Mutating a minibinder against a Paenibacillus transketolase C-terminal domain-containing protein

The target was a transketolase C-terminal domain-containing protein from Paenibacillus.

Target sequence: VKMDKELKTIPIGTWEVLRPGKDAVILTFGTTIEMALEAAEELQKEGLSVRVVNARFIKPIDKQMMKAILNEGLPILTIEEAVLEGGFGSTILEYAHDLGMYHTPIDRMGIPDRFIEHGSITALLEEIGLTKAEVMNRIKLLMPPKTHKGIGS

Starting binder: MYFGLFRALNELLPDRGSDLGFYAMQFNIDMRKAVYYGKIESPDEVRARYEELIEVFADELRDDPELFERAERLLRLAEREMLEEFREYRQ

Predicted starting complex, target first:
């Protein structure tokens, strides 16, 4: 009989907070984590406290953490090195929609779906690459317009 | 401001199966990106895009004109704030 050997495994569907933050949340995984952490550090210098979450399970997602984040009402940016259609960001949007929590802004960074009609605003904006500078821009665009202008509200 | 308006819109429309509040929030995020990246080149383009959004609401709420009028007022406030943001990025 096997006993007393503890296997240390990560429970399926659990995420990991890599950096605390109270103004916005980045959900990302894999190779883009370092870029997200660097962007969050730079945003802190501008007065924005950004949480970075290692969303290391995308099927299933961490529903408990996702519900908690949505209840906080913080803007969410997802980052993935994959096609956006049917991807991680779409799963997050669908989950928020299914919970009726759609007053929280959610934006997605990833590889554009090449079947989106030519000339759509979304398709053009997705041509901008996956970079630290762009992560910072997308976070700021999720904030109220005056937050990054320095008038404290 | 922005999010307060869309929170008010979502609270106004809690039982609509069309998900109009969700659509309007995503529309506004796309507009902010379009303005920031220079895809929208004039205030008339901003106004035209908000007219399209308002027409979607008019169609989806055709059976409840009073509700549409309340929703339209919130969307016009969002349009006004977007025009102010446009001016800040261009001027």

All structures and binding outcomes here were computed, and none was tested by experiment.

The first design paired Ile29Val with Tyr36Phe, both in the binder's second helix. Ile29 had packed against target Pro105, Asp107 and Leu142, while Tyr36 lay against target Asn137 and Leu141 and hydrogen-bonded to the asparagine. After these mutations, the binder was predicted to bind tighter, and it became the reference. Val29 let go of Leu142, and Phe36 kept the packing without the hydrogen bond. That bond was apparently dispensable, though lost contacts do not explain a gain.

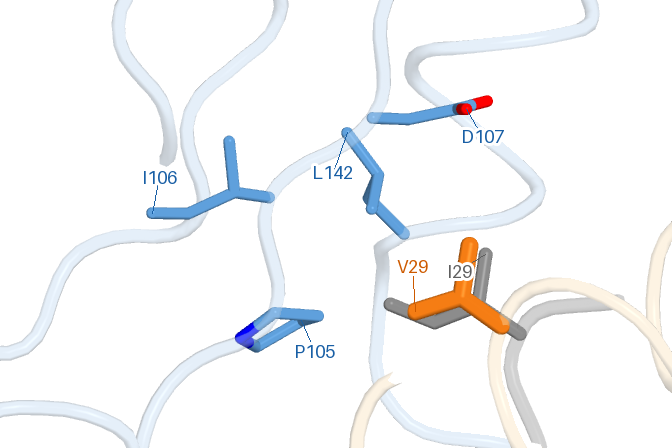
Ile29Val beside target Pro105, Asp107 and Leu142, with the old side chain gray, the new one orange and target residues blue. Each close-up shows one of several predicted models, with close polar atoms joined by dashes; the text counts only contacts that most of the models share.

Phe22Arg replaced a second-helix ring that rested on target Leu93, His97 and Tyr102. Introducing it lowered the predicted affinity. Arginine still reached His97 and Tyr102 but lost Leu93, suggesting that a flexible, charged chain covered this patch less well than a flat, nonpolar ring.

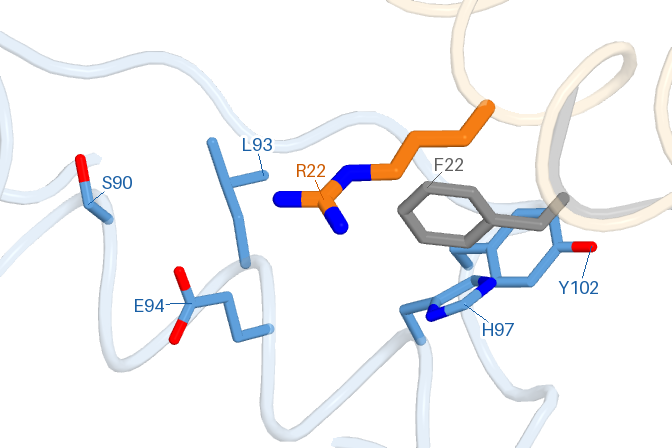
Phe22Arg near target Leu93, His97 and Tyr102.

Phe22Arg was then combined with Phe3Leu and Asn28Tyr. Phe3, in the first helix, had packed on target Pro75 and Pro105, while Asn28 had no stable partner. For this variant, computed binding strength shrank. Leu3 left both prolines and only brushed target His103, Arg22 held just His97, and Tyr28 grazed target Pro145. New hydrogen bonds from binder Tyr2 and Arg49 to the target backbone apparently could not offset the lost aromatic packing.

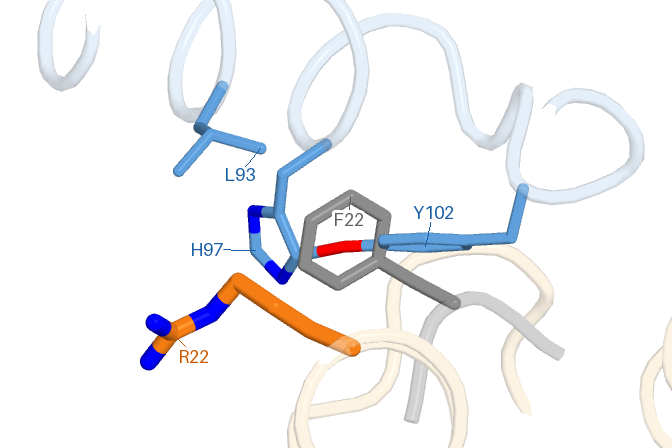
Phe22Arg with target Leu93, His97 and Tyr102.

Phe3Trp, Ser18Trp and Arg32Met were built together into the reference. Phe3 had covered the same prolines, and second-helix Ser18 had skimmed target Tyr102. Further along, Arg32 had hydrogen-bonded to the backbone of target Leu141 and Met143 and packed on Leu141 and Pro145. This design was predicted to be much the weaker binder. Trp3 kept only Pro105, residue 18 gained a backbone hydrogen bond to target His97, and Met32 scarcely reached Leu141. Methionine cannot donate arginine's hydrogen bonds, a plausible part of the loss.

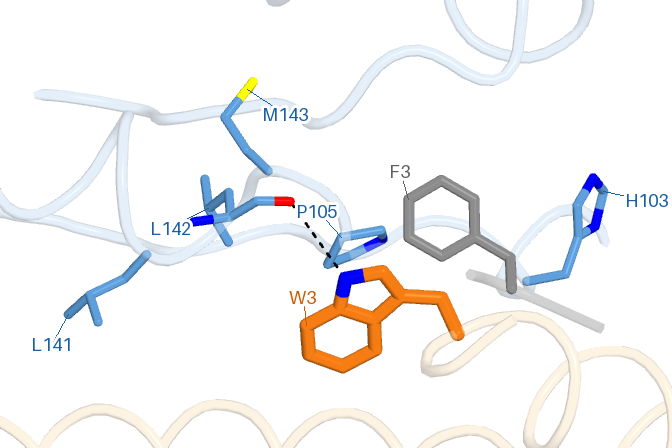
Phe3Trp near target His103, Pro105 and Leu142, with the old binder overlaid on the new pose.

Another design carried Met25Phe and Glu85Asp. Met25, in the second helix, had lain along target His103, Thr104 and Pro105, and Glu85, in the fourth, against target Pro145. The binder was now expected to bind far less readily. No reliable pose emerged, so there were no contacts to read. A rigid ring may not fit where methionine bends, but the shorter acid could also have been responsible.

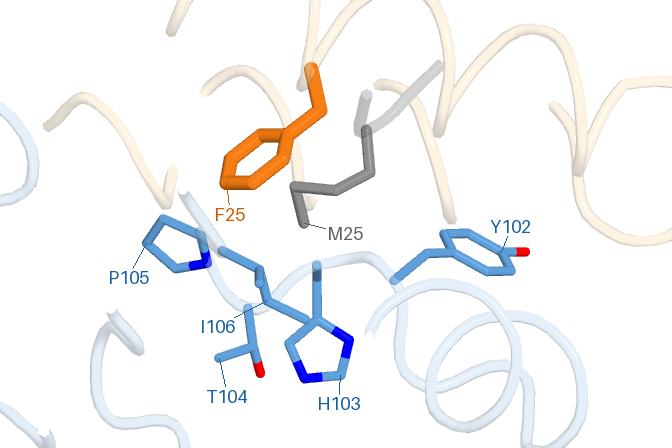
Met25Phe beside target His103, Thr104 and Pro105.

Arg32Ser removed the side chain that bonded to the target backbone, and came with Glu88Leu at a fourth-helix position lacking steady contact. After these mutations, predicted binding was far looser, and the binder could not be placed with confidence. Serine was probably too short to bridge to target Leu141 and Met143, although the two effects were not separated.

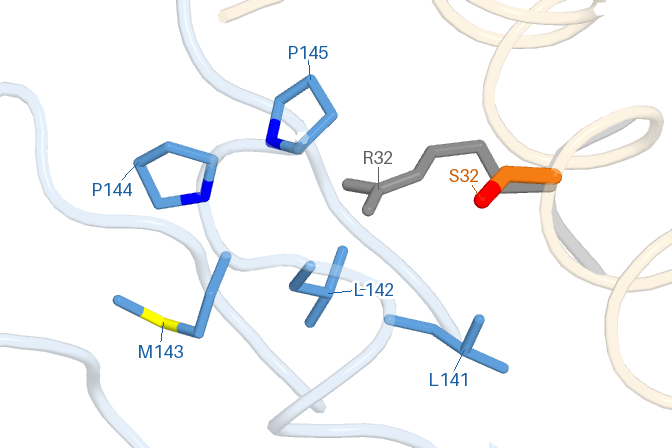
Arg32Ser on the reference pose, near target Leu141, Met143 and Pro145.

Phe3Tyr and Met25Tyr altered the binder residues packed around target Pro105. They were joined by Lys33Arg, where the second-helix lysine had formed a salt bridge with target Asp107, close to the like charge of target Arg138. Introducing all three sharply lowered the predicted affinity and left no trustworthy pose. An aromatic ring at position 25 had again accompanied a large loss, hinting at limited room there.

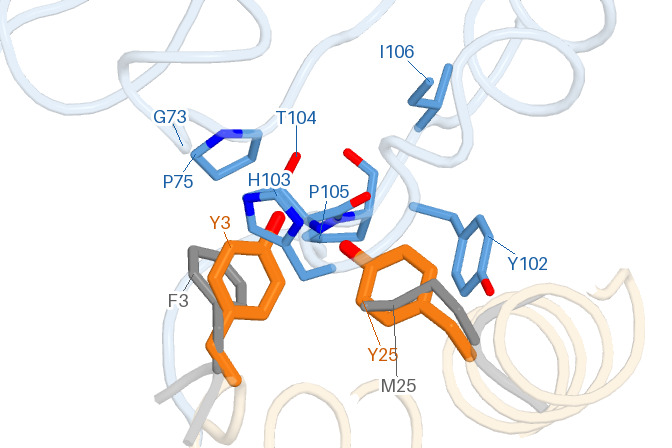
Phe3Tyr and Met25Tyr on the reference pose, around target Pro75, His103 and Pro105.

Asn10Ala, Pro14Lys and Ser18Pro spanned the binder's first helix, the following loop and the second helix. Asn10 had packed on target Tyr102, Ser18 had skimmed it, and Pro14 had no steady contact. For this variant, predicted binding strength grew, making it the new reference. Ala10 kept Tyr102, Pro18 packed on both Tyr102 and target His97, and Lys14 stayed free. Elsewhere, binder Lys39 gained a salt bridge to target Glu127. Compact nonpolar side chains may suit these target rings, though no single mutation could be credited.

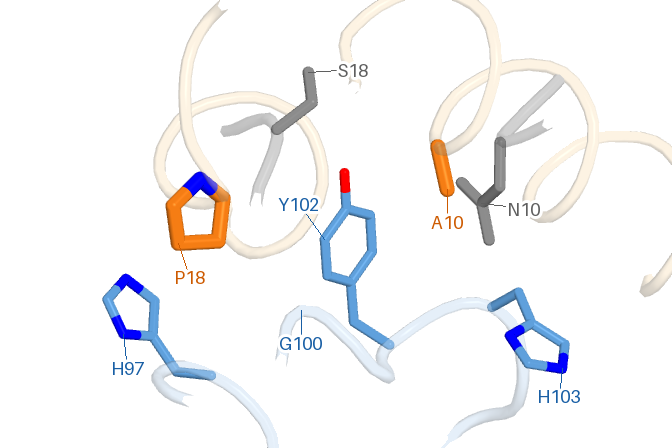
Ser18Pro and Asn10Ala near target His97 and Tyr102.

Phe22Arg was built alone into this new reference, where the phenylalanine still covered target Leu93, His97 and Tyr102. The variant was computed to be a far weaker binder. Arginine again lost Leu93. Binder Ala10 gained a backbone hydrogen bond to Tyr102, but binder Phe3, Arg7 and Lys39 lost target Thr104, His103 and Glu127, respectively. The ring seemed to help seat the wider interface.

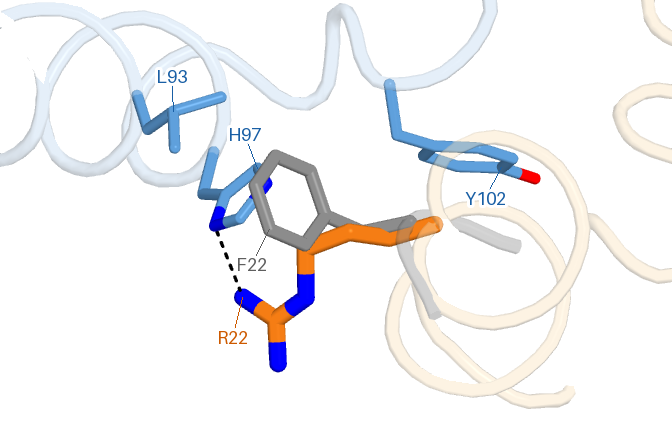
Phe22Arg among target Leu93, His97 and Tyr102.

The next design carried Arg7Gly, Ala34Ile and Tyr37Asn. First-helix Arg7 had packed on target His103. In the second helix, Ala34 had grazed target Ile121 and Leu125, while Tyr37 lay on target Ile128 and Glu134 and hydrogen-bonded to the glutamate. The binder was now predicted to bind less readily. Its pose shifted, Gly7 and Asn37 kept only faint contacts, and Ile34 found no steady partner. Shortening two long side chains probably removed support at both ends of the interface.

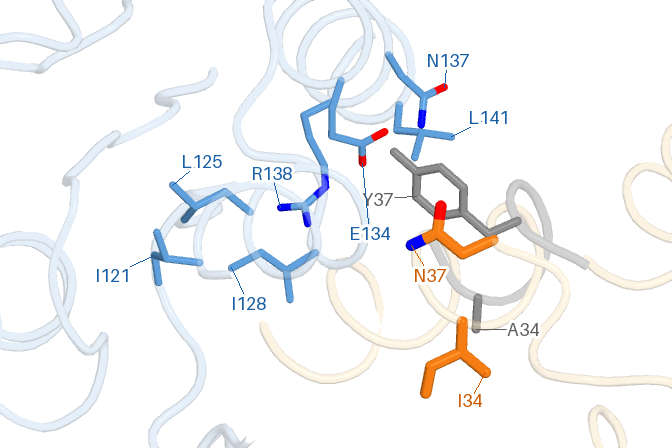
Tyr37Asn and Ala34Ile near target Ile121, Leu125, Ile128 and Glu134.

Phe3Lys, Arg32Asn and Lys33Met came together. Phe3 had packed on target Pro75, Thr104, Pro105 and Pro144, Arg32 had bonded to the target backbone, and Lys33 had paired with target Asp107. After these mutations, the binder was expected to bind far more loosely, and no dependable pose was found. Putting charge among the prolines, shortening the hydrogen-bond donor and removing the salt bridge could each have contributed.

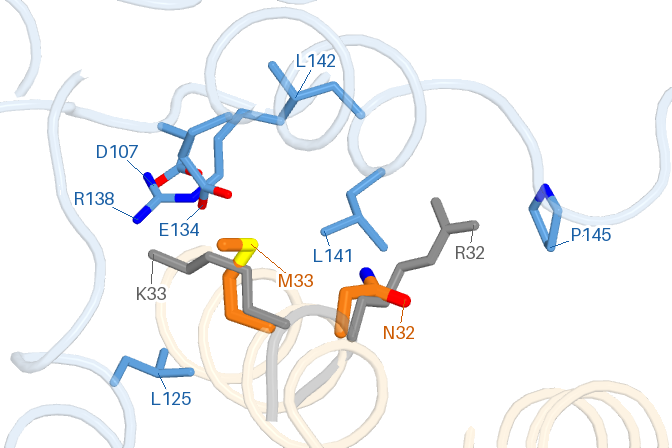
Lys33Met and Arg32Asn on the reference pose, near target Asp107, Arg138 and Leu141.

Phe6Trp enlarged a first-helix ring that lay against target His103. Introducing it raised the predicted affinity, and this design became the reference. Trp6 kept the same partner, while binder Phe22 gained target Ala96 and binder Pro18 lost target Tyr102. The broader indole may have covered the histidine better and slightly reseated the neighboring helix.

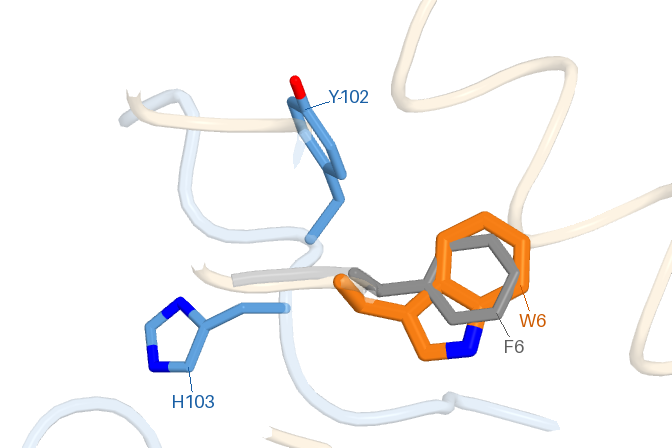
Phe6Trp beside target Tyr102 and His103.

Tyr2Thr and Gly21Val changed two lightly engaged positions. Tyr2, ahead of the first helix, had brushed target Pro145, and second-helix Gly21 had brushed target Tyr102. For this variant, computed binding strength fell. Thr2 made no steady contact, and Val21 packed on Tyr102, but binder Phe22 lost target Ala96. Added bulk at position 21 may have nudged its neighbor away.

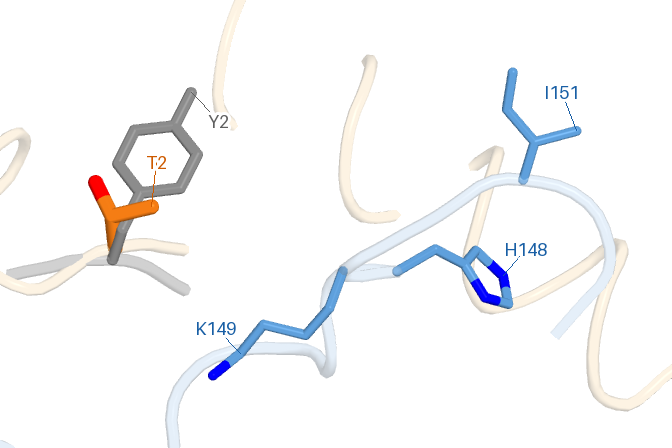
Tyr2Thr with target His148, Lys149 and Ile151.

Gly21Asp and Glu85Asp were built into the reference, where Gly21 grazed target Tyr102 and Glu85 packed on target Pro145. This design was predicted to be a much weaker binder. Asp21 packed against Tyr102 and hydrogen-bonded to it, yet binder Phe22 again lost target Ala96, and Asp85 hardly reached Pro145. Crowding at one site and lost reach at the other were both plausible causes.

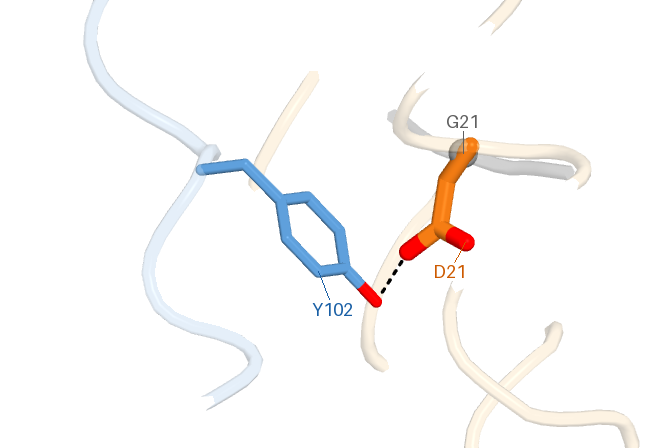
Gly21Asp beside target Tyr102.

Phe3Tyr, now alone, added a hydroxyl to the ring lying on target Pro75, Thr104, Pro105 and Pro144. The binder was expected to bind about as before, so the reference stayed. Tyr3 kept the prolines, gave up Thr104 and hydrogen-bonded to the backbone of target Leu142, apparently an even trade. This suggested that the earlier large loss involving Phe3Tyr owed more to Met25Tyr or Lys33Arg.

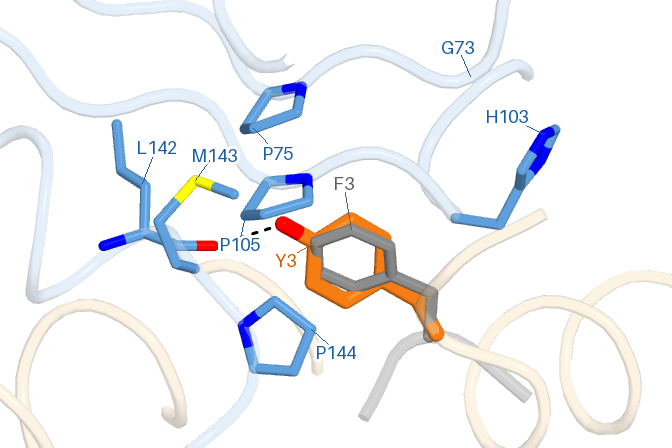
Phe3Tyr among target Pro75, Pro105, Leu142 and Pro144.

Ala10Ile enlarged the small side chain packed on target Tyr102. After this mutation, the binder was predicted to bind more loosely. Ile10 also reached target His103, binder Pro18 regained Tyr102, and binder Glu81 hydrogen-bonded to target His148, but binder Phe22 lost target Ala96. The branched side chain may have propped the helices away, so extra contacts did not mean a better fit.

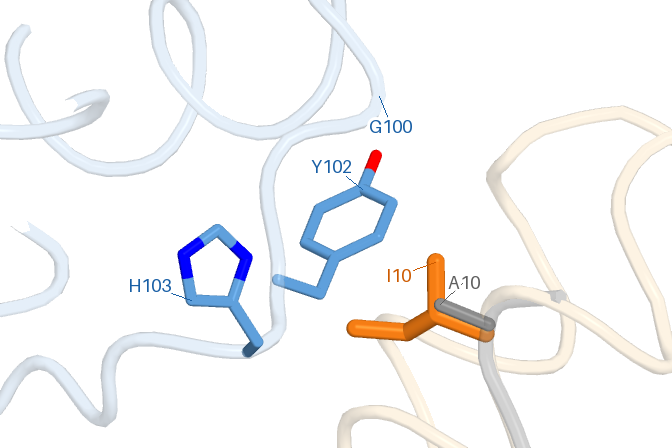
Ala10Ile near target Gly100, Tyr102 and His103.

Asp19Glu lengthened a second-helix acid that hydrogen-bonded to target His97. Introducing it lowered the predicted affinity. Glu19 merely packed on the histidine, and binder Pro18 moved from His97 to target Gly100 and Tyr102. The extra methylene probably carried the carboxylate out of bonding position.

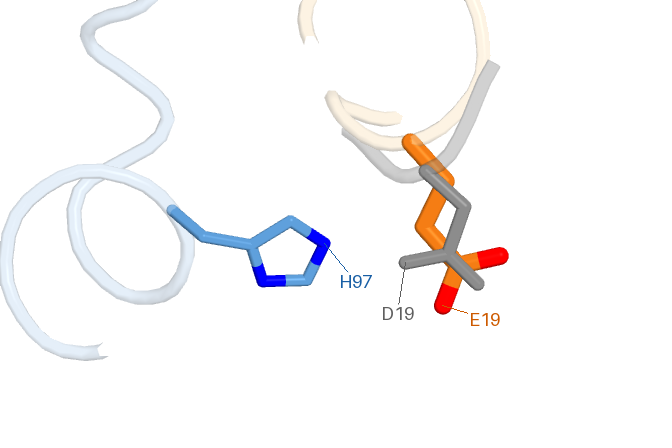
Asp19Glu beside target His97.

The best design overall was the reference completed by Phe6Trp, which also retained Asn10Ala, Pro14Lys, Ser18Pro, Ile29Val and Tyr36Phe. It had a confidently modelled interface and was predicted to bind far better than the starting binder.

Final binder: MYFGLWRALAELLKDRGPDLGFYAMQFNVDMRKAVFYGKIESPDEVRARYEELIEVFADELRDDPELFERAERLLRLAEREMLEEFREYRQ

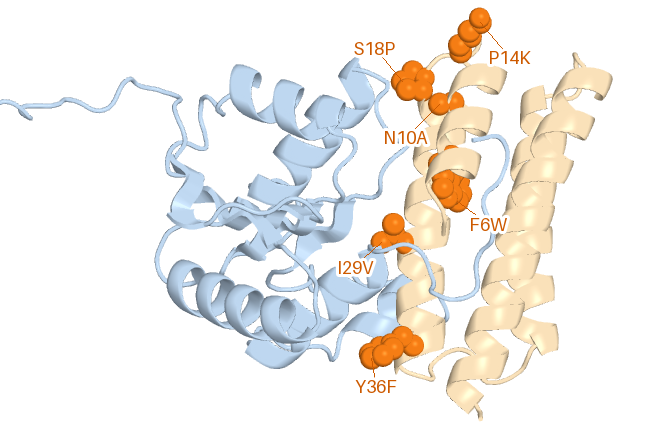
The final complex, with the target pale blue, the binder pale orange and side chains that differ from the start as orange spheres.

The predictions favored aromatic packing at several binder positions: Phe22 over target Leu93, Ala96, His97 and Tyr102, Trp6 on target His103, and phenylalanine or tyrosine at position 3 among the target prolines. They also favored the short Asp19 for bonding to target His97, and small residues facing target Tyr102, with alanine at 10 and glycine at 21. Evidence from combined mutations, which was less certain, supported compact Pro18 and Val29, flexible Met25, nonpolar Phe36, and the reach of Arg7, Tyr37 and Glu85. It likewise supported Arg32 for gripping the target backbone and Lys33 for pairing with target Asp107. The changes to avoid, by these predictions, were arginine at 22, glutamate at 19, added bulk at 10 or 21, a ring at 25, and loss of Arg32.